# Mutational analysis of a minibinder against bacterial aminoacyl-tRNA hydrolase

The target is a bacterial aminoacyl-tRNA hydrolase.

Target sequence: MKMYILIRESVPLGFAMLGAAHASMACYLKFKDSPEVTAWLSGPFYKVVCKVGDAEFERAKETPDNVVLTESALGNMEIAIAFKPREEWPRAFKFFRLYR

Starting binder sequence: SDDDDEEFDFSGLDPKVQFELMAAFKDWAKKNGLDLASNDPKVQKKMKKAMKKMIKSYKKTGKFSADDS

Modelled complex:
């Protein structure tokens, strides 16, 4: 069971790294009462951090149980989106590039 | 260049620890006079290396450190 975190590719690396950390916390807080997060907390906190284009980012919002993180220092840009941990993912998630 | 091939591995950090990492990284960048919005490849590489070091240090010792030697 994994938490996916998608970072908009236009986000500078420093903000991307802070955004990944912040998005993880925001996702946990939003869904902390769910059985999925409870199970995820009992394991090694598996996370997948990906870099996505603008179109991929907007399409990803259609997957339920997510949190979009904005960054005020970047004009309230939507810099990251994190998803409640789950076993089944839309096919597109398997093809996102890992953040490197 | 070898650092660019490694993914960032935030697995193994509970949400509270990852939030504390965010604070430590911001503090480190401020102390080093680095702009989080920088597009300078040298600055980006330095920040990437520091974040990877902080994660690795925490997993090994429980403390965030990005010391260069």
């Amino acid at each position: 069971m994994k938490m996916y975190i998608l970072i908009r590719e236009s986000v500078p690396l420093g903000f991307a790294m802070l955004g990944a950390a912040h998005a993880s916390m925001a996702c946990y807080l939003k869904f902390k009462d769910s059985p999925e997060v409870t199970a995820w907390l009992s394991g090694p906190f598996y996370k997948v951090v990906c870099k996505v284009g603008d179109a991929e980012f907007e399409r990803a919002k259609e997957t339920p149980d997510n949190v979009v993180l904005t960054e005020s220092a970047l004009g309230n840009m939507e810099i990251a989106i994190a998803f409640k941990p789950r076993e089944e993912w839309p096919r597109a998630f398997k093809f996102f590039r890992l953040y490197r | 260049s070898d650092d660019d091939d490694e993914e960032f591995d935030f697995s193994g950090l509970d949400p509270k620890v990852q939030f504390e990492l965010m604070a430590a990284f911001k503090d480190w960048a401020k102390k080093n006079g680095l702009d989080l919005a920088s597009n300078d490849p040298k600055v980006q590489k330095k920040m990437k290396k520091a974040m990877k070091k902080m994660i690795k240090s925490y997993k090994k010792t429980g403390k965030f450190s990005a010391d260069d030697s």

All structures and effects described here are computed predictions, and none rests on a binding measurement.

## 1. E7Y+M51D

Applied to the starting binder, E7Y+M51D is predicted to be neutral for binding. In the binder's N-terminal loop, Tyr7 trades a salt bridge with target Arg100 for packing against that residue and target Tyr99. Asp51, in helix 2, still touches target Met17. Nearby backbone hydrogen bonds disappear while packing grows elsewhere, possibly in compensation.

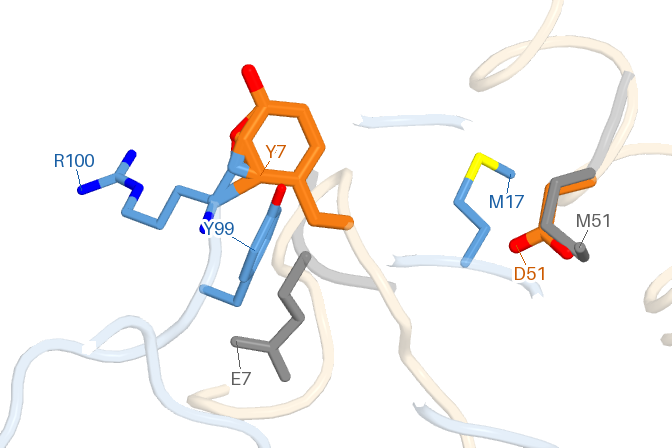
E7Y+M51D near target Met17, Tyr99 and Arg100, with the old binder overlaid on the new pose, old side chains gray, new ones orange and target residues blue. In every panel, a dashed line is a polar contact in that particular model; some don't hold up in repeat predictions, and the text doesn't count them.

## 2. A37I

Benchmarked against the starting design, the A37I mutant ranks about equally in predicted binding. The larger side chain, in the loop between the binder's helices, keeps target Phe15 and reaches target Leu74 to no evident benefit.

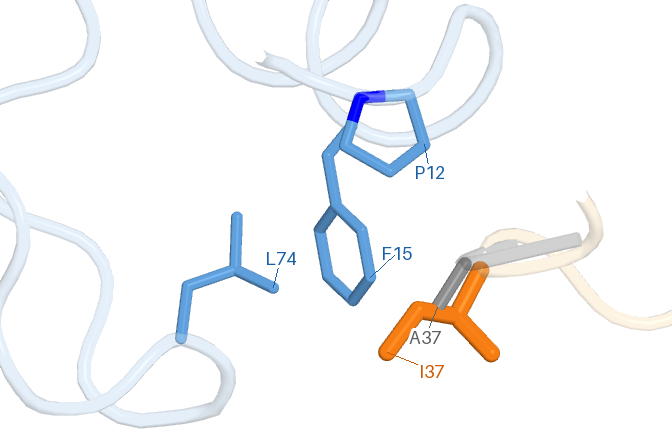
A37I beside target Pro12, Phe15 and Leu74.

## 3. E6D+E7D

Introducing E6D+E7D leaves the modelled grip on the target essentially unchanged. Binder position 6 only grazes target Arg100 either way. The shorter Asp7 loses both target Leu98 and the salt bridge to target Arg100, which suggests that this ion pair contributes little.

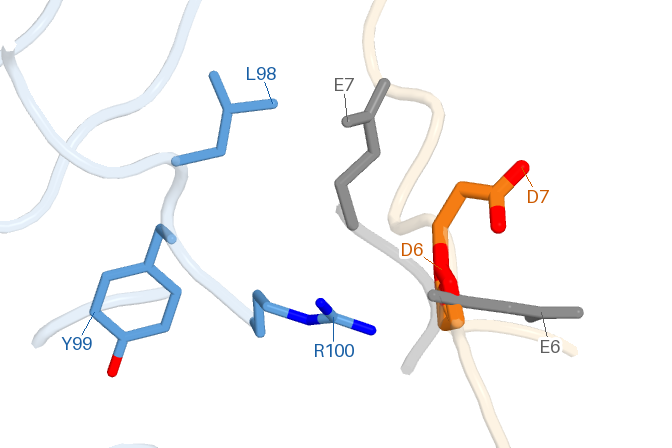
E6D+E7D near target Leu98, Tyr99 and Arg100.

## 4. P15I+F19Y

P15I+F19Y has no clear effect on predicted binding. In binder helix 1, Ile15 retains target Met25 and Tyr28 but gives up the proline's contacts with target Trp40 and Phe45. Tyr19 rests on target Met25 as the phenylalanine does. The starting design remains the best so far.

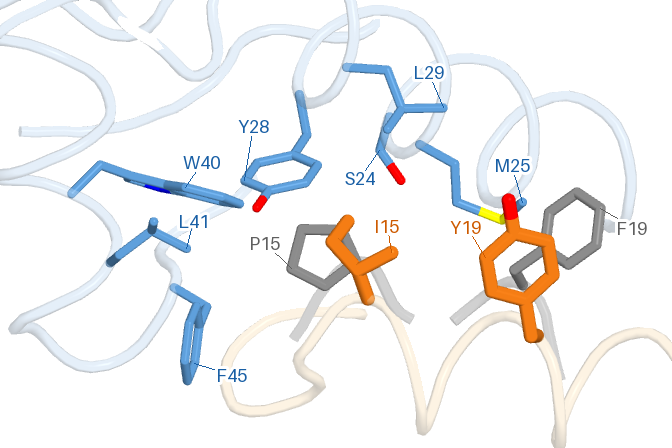
P15I+F19Y with target Met25, Tyr28, Trp40 and Phe45.

## 5. E7P+M51F

With E7P+M51F, the binder is predicted to rank above the best design so far, and both mutations are kept. Pro7 packs against target Leu98 and Arg100 without a salt bridge, and Phe51 takes over the contact with target Met17. Binder Gln18 loses its hydrogen bonds to the target. Proline may stiffen the loop and the aromatic ring may cover the methionine better, but neither mutation is tested alone.

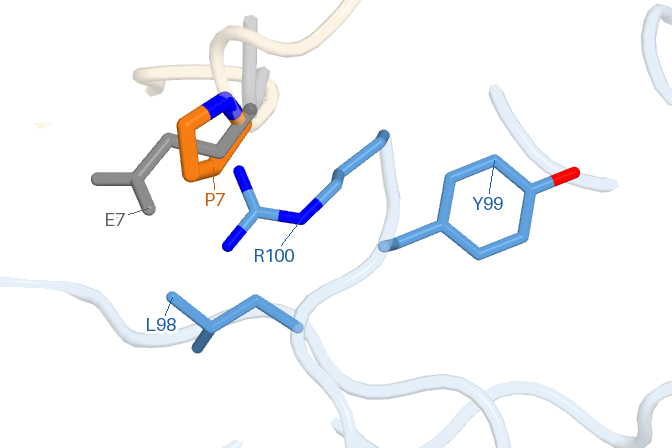
E7P beside target Leu98, Tyr99 and Arg100.

## 6. F10V+F25M

Applied to this new best design, F10V+F25M is predicted to be detrimental to binding. In the binder's loop, Val10 keeps target Lys47 but cannot reach target Ala20, Ala21 or Val49 as Phe10 does. In helix 1, Met25 only brushes target Met17 and Leu18, where Phe25 packs. Either loss of nonpolar packing could explain the decline.

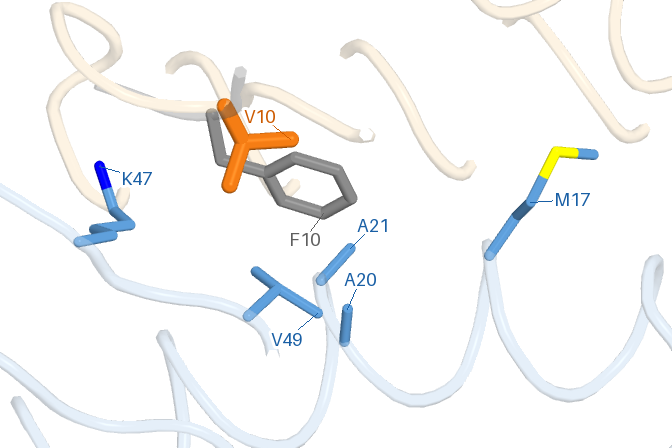
F10V with target Ala20, Ala21, Lys47 and Val49.

## 7. P7D+P15A

Compared with the best design so far, the P7D+P15A mutant ranks lower in predicted binding. Asp7 restores the salt bridge to target Arg100, but binder Phe8 loses its backbone hydrogen bond with target Tyr99. The small Ala15 touches target Met25 and Tyr28 while abandoning target Trp40, Leu41 and Phe45. Removing both prolines may cost rigidity as well as packing.

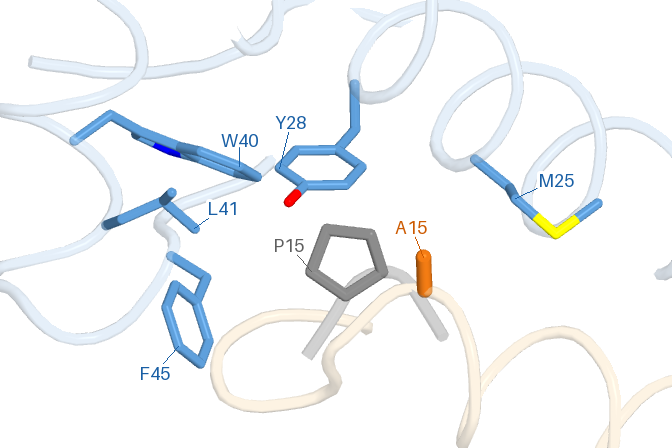
P15A with target Met25, Tyr28, Trp40, Leu41 and Phe45.

## 8. F10L+Q44E

Grafting F10L+Q44E onto the best design so far improves its predicted grip, and the pair is carried forward. Leu10 no longer touches target Ala21, but keeps target Ala20, Lys47 and Val49, along with the backbone hydrogen bond to that lysine. Glu44, in helix 2, lies against target Leu13 just as the glutamine does. These contacts neither explain the gain nor show which mutation produces it.

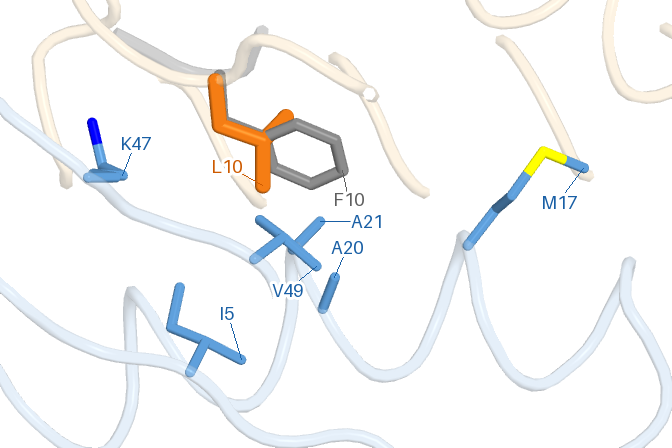
F10L with target Ala20, Ala21, Lys47 and Val49.

## 9. E44D+M47L

For E44D+M47L, the prediction is little change in binding. In binder helix 2, Asp44 preserves the contact with target Leu13. Leu47 only skims target Leu13 and Gly14, whereas Met47 packs against the glycine. The pair is not retained.

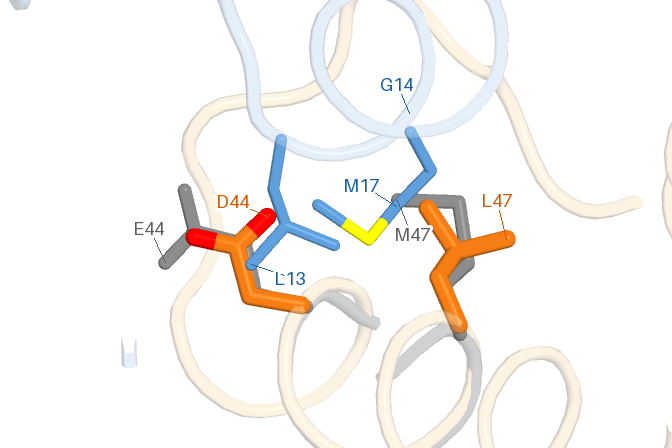
E44D+M47L near target Leu13, Gly14 and Met17.

## 10. M47L

With M47L alone, the binder likely ranks alongside the best design so far. The branched leucine again makes only marginal contact. Binder Phe25 now packs on target Gly14, perhaps making up for the missing methionine.

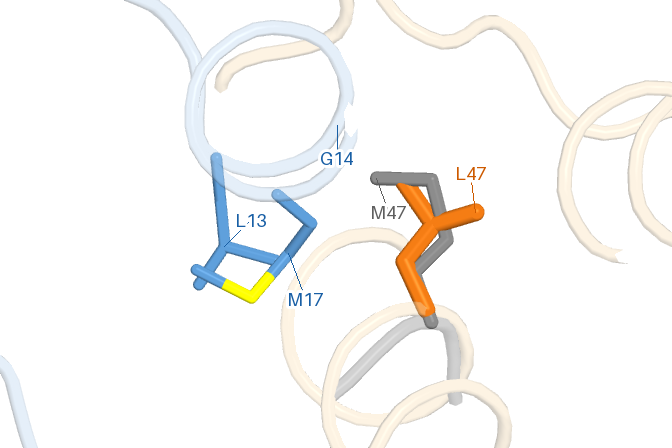
M47L near target Leu13, Gly14 and Met17.

## 11. A37F

A37F is predicted to be neutral for binding. The ring keeps target Phe15 and extends to target Ala73 and Leu74. As with isoleucine, a wider footprint here seems to add little, and binder Ala37 stays.

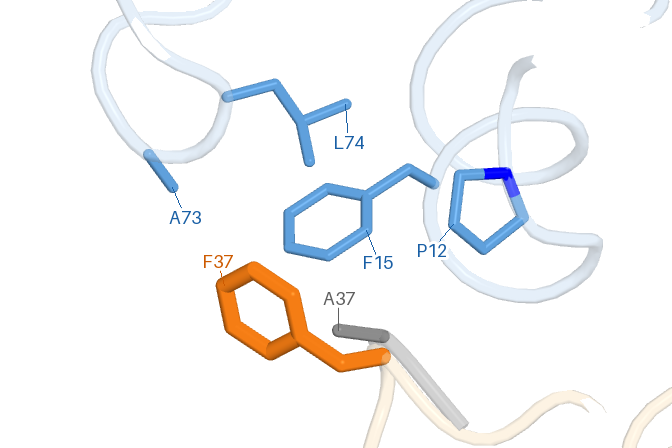
A37F beside target Pro12, Phe15, Ala73 and Leu74.

## 12. F8L

Benchmarked against the best design so far, the F8L mutant ranks higher in predicted binding and replaces it. In the binder's loop, Leu8 exchanges target Leu13 for target Val49. It keeps its packing on target Met17 and Tyr99 and its backbone hydrogen bond with the tyrosine, while binder Phe25 gains target Gly14. The gain belongs to this single mutation, plausibly because leucine fits the nonpolar patch better than a flat ring.

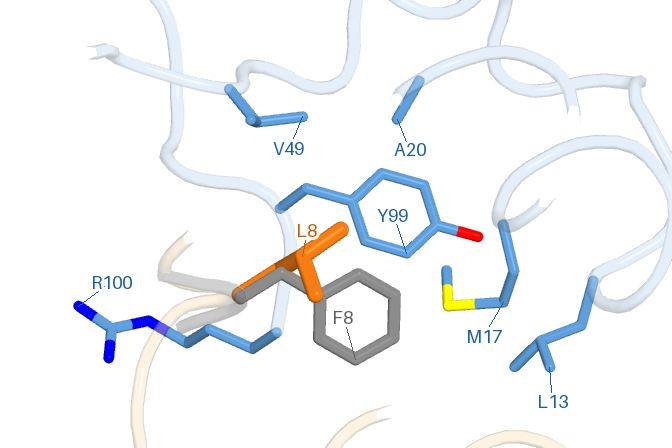
F8L with target Leu13, Met17, Val49 and Tyr99.

## 13. L10M+D14I

Adding L10M+D14I loosens the modelled grip on the target. Met10 gains target Ala21 but stops packing against target Lys47. Ile14, just before helix 1, touches target Phe45 as the aspartate does, while binder Pro15 loses that ring. Methionine's flexibility or the loss of an aspartate suited to capping the helix could be responsible.

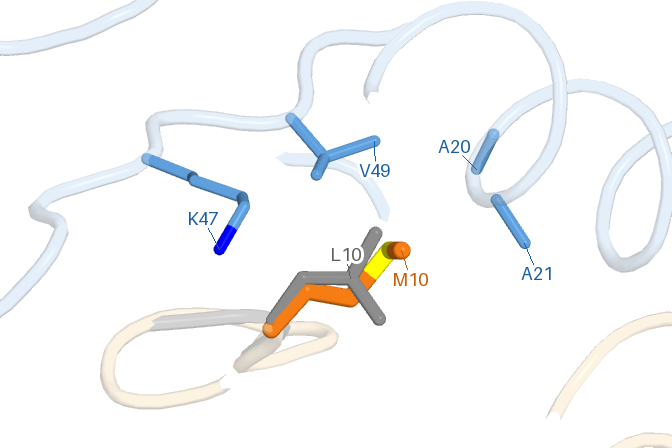
L10M with target Ala20, Ala21, Lys47 and Val49.

## 14. L10K

L10K is strongly unfavorable for predicted binding. Lys10 makes no lasting contact with the target, in contrast to the leucine's hold on target Ala20, Lys47 and Val49. The neighboring loop suffers too, as binder Pro7 leaves target Leu98 and Arg100. A positive charge probably cannot settle on a nonpolar site bordered by another lysine.

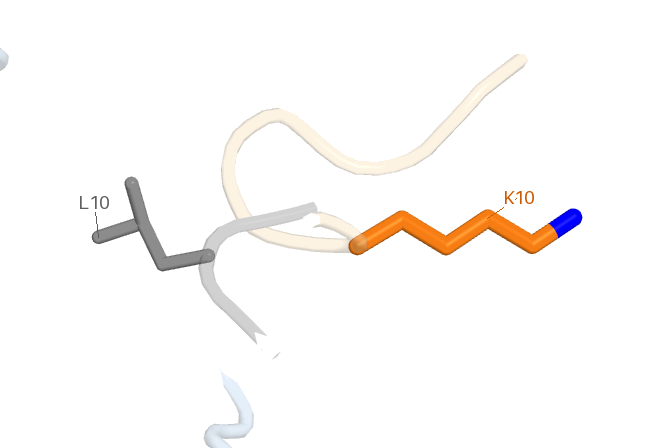
L10K, with the old binder overlaid on the new pose.

## 15. L36I

With L36I, the binder is expected to rank level with the best design so far. In the loop between the helices, Ile36 retains target Gly14 and Leu18 but loses target Phe15. The different branching appears tolerated, and binder Leu36 stays.

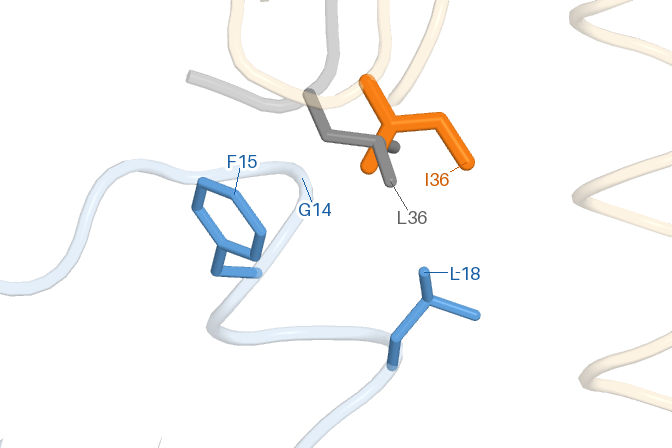
L36I beside target Gly14, Phe15 and Leu18.

## 16. E44W+F51Y

Applied to the best design so far, E44W+F51Y is predicted to be highly detrimental to binding, despite adding contacts. Trp44 reaches target Pro12 as well as Leu13, and Tyr51 adds a hydrogen bond to the backbone of target Met17. Binder Met47 loses target Gly14. The bulky indole might displace helix 2, or the hydroxyl might be costly to bury, but the pair does not separate these possibilities.

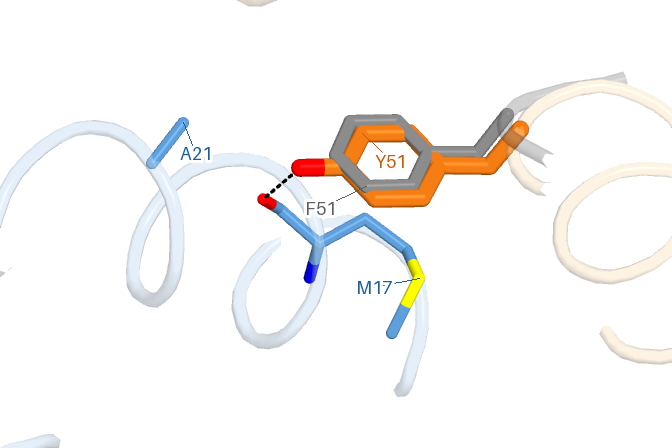
F51Y beside target Met17 and Ala21.

## 17. Q18D

Set against the best design so far, the Q18D mutant ranks higher in predicted binding and is adopted. In binder helix 1, Gln18 merely packs against target Ser24 and Lys47. Asp18 forms a salt bridge with that lysine, hydrogen-bonds to the serine and the backbone of target Met25, and packs on target Ala21 and Met25. Binder Leu10 loses its backbone hydrogen bond to target Lys47, while binder Gly12 gains one with target Phe45. The short carboxylate appears well matched to this polar, positively charged spot.

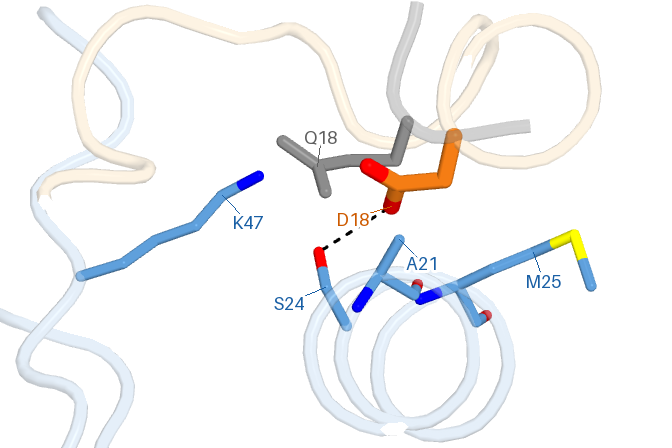
Q18D with target Ala21, Ser24, Met25 and Lys47.

## 18. P15D+D18Q

Grafting P15D+D18Q onto that design leaves its predicted grip about the same, and the pair is not kept. Asp15 retains only target Tyr28, losing target Trp40, Leu41 and Phe45. Gln18 gives up the salt bridge but hydrogen-bonds to target Ser24 and Lys47, and binder Leu10 regains its backbone bond to the lysine. These bonds may compensate, though the contacts do not fully explain the tie.

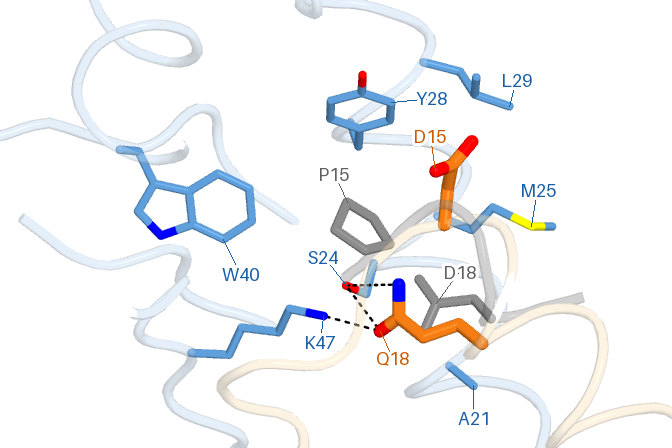
P15D+D18Q with target Ser24, Tyr28, Trp40 and Lys47.

## Final design and target preferences

The best design overall is mutant 17, which carries E7P+F8L+F10L+Q18D+Q44E+M51F. It ranks far above the start in predicted binding, and its interface is modelled with confidence.

Final sequence: SDDDDEPLDLSGLDPKVDFELMAAFKDWAKKNGLDLASNDPKVEKKMKKAFKKMIKSYKKTGKFSADDS

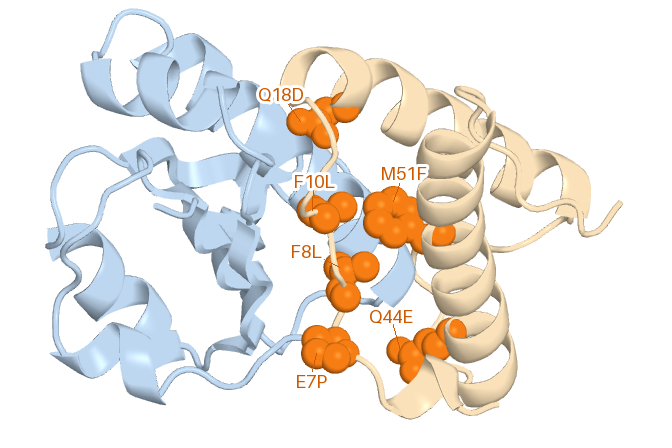
The final complex, with the target pale blue, the binder pale orange and side chains that differ from the start shown as orange spheres.

The predictions favor a binder loop that forms backbone hydrogen bonds with the target around Pro44 to Lys47 and at Tyr99 and Arg100, anchored by nonpolar side chains. Leucine is preferred to phenylalanine at binder position 8, against target Met17, Val49 and Tyr99. Leucine also suits position 10, against target Ala20, Lys47 and Val49. At position 18, aspartate is favored for pairing with target Ser24 and Lys47, although glutamine does as well when accompanied by Asp15.

Binder Pro7, Phe51 and Glu44 are supported only as members of pairs. Binder Pro15 covers target Tyr28, Trp40, Leu41 and Phe45 but can be replaced in some combinations, and binder Met22 and Phe25 cover the helix around target Leu18. Binder positions 36, 37 and 47 accept the nonpolar alternatives tried without predicted gain.

The predictions argue most clearly against lysine at binder position 10 and against Trp44 combined with Tyr51. They also disfavor F10V+F25M, P7D+P15A and L10M+D14I. Neither a salt bridge to target Arg100 nor a larger contact area is enough in itself to improve predicted binding.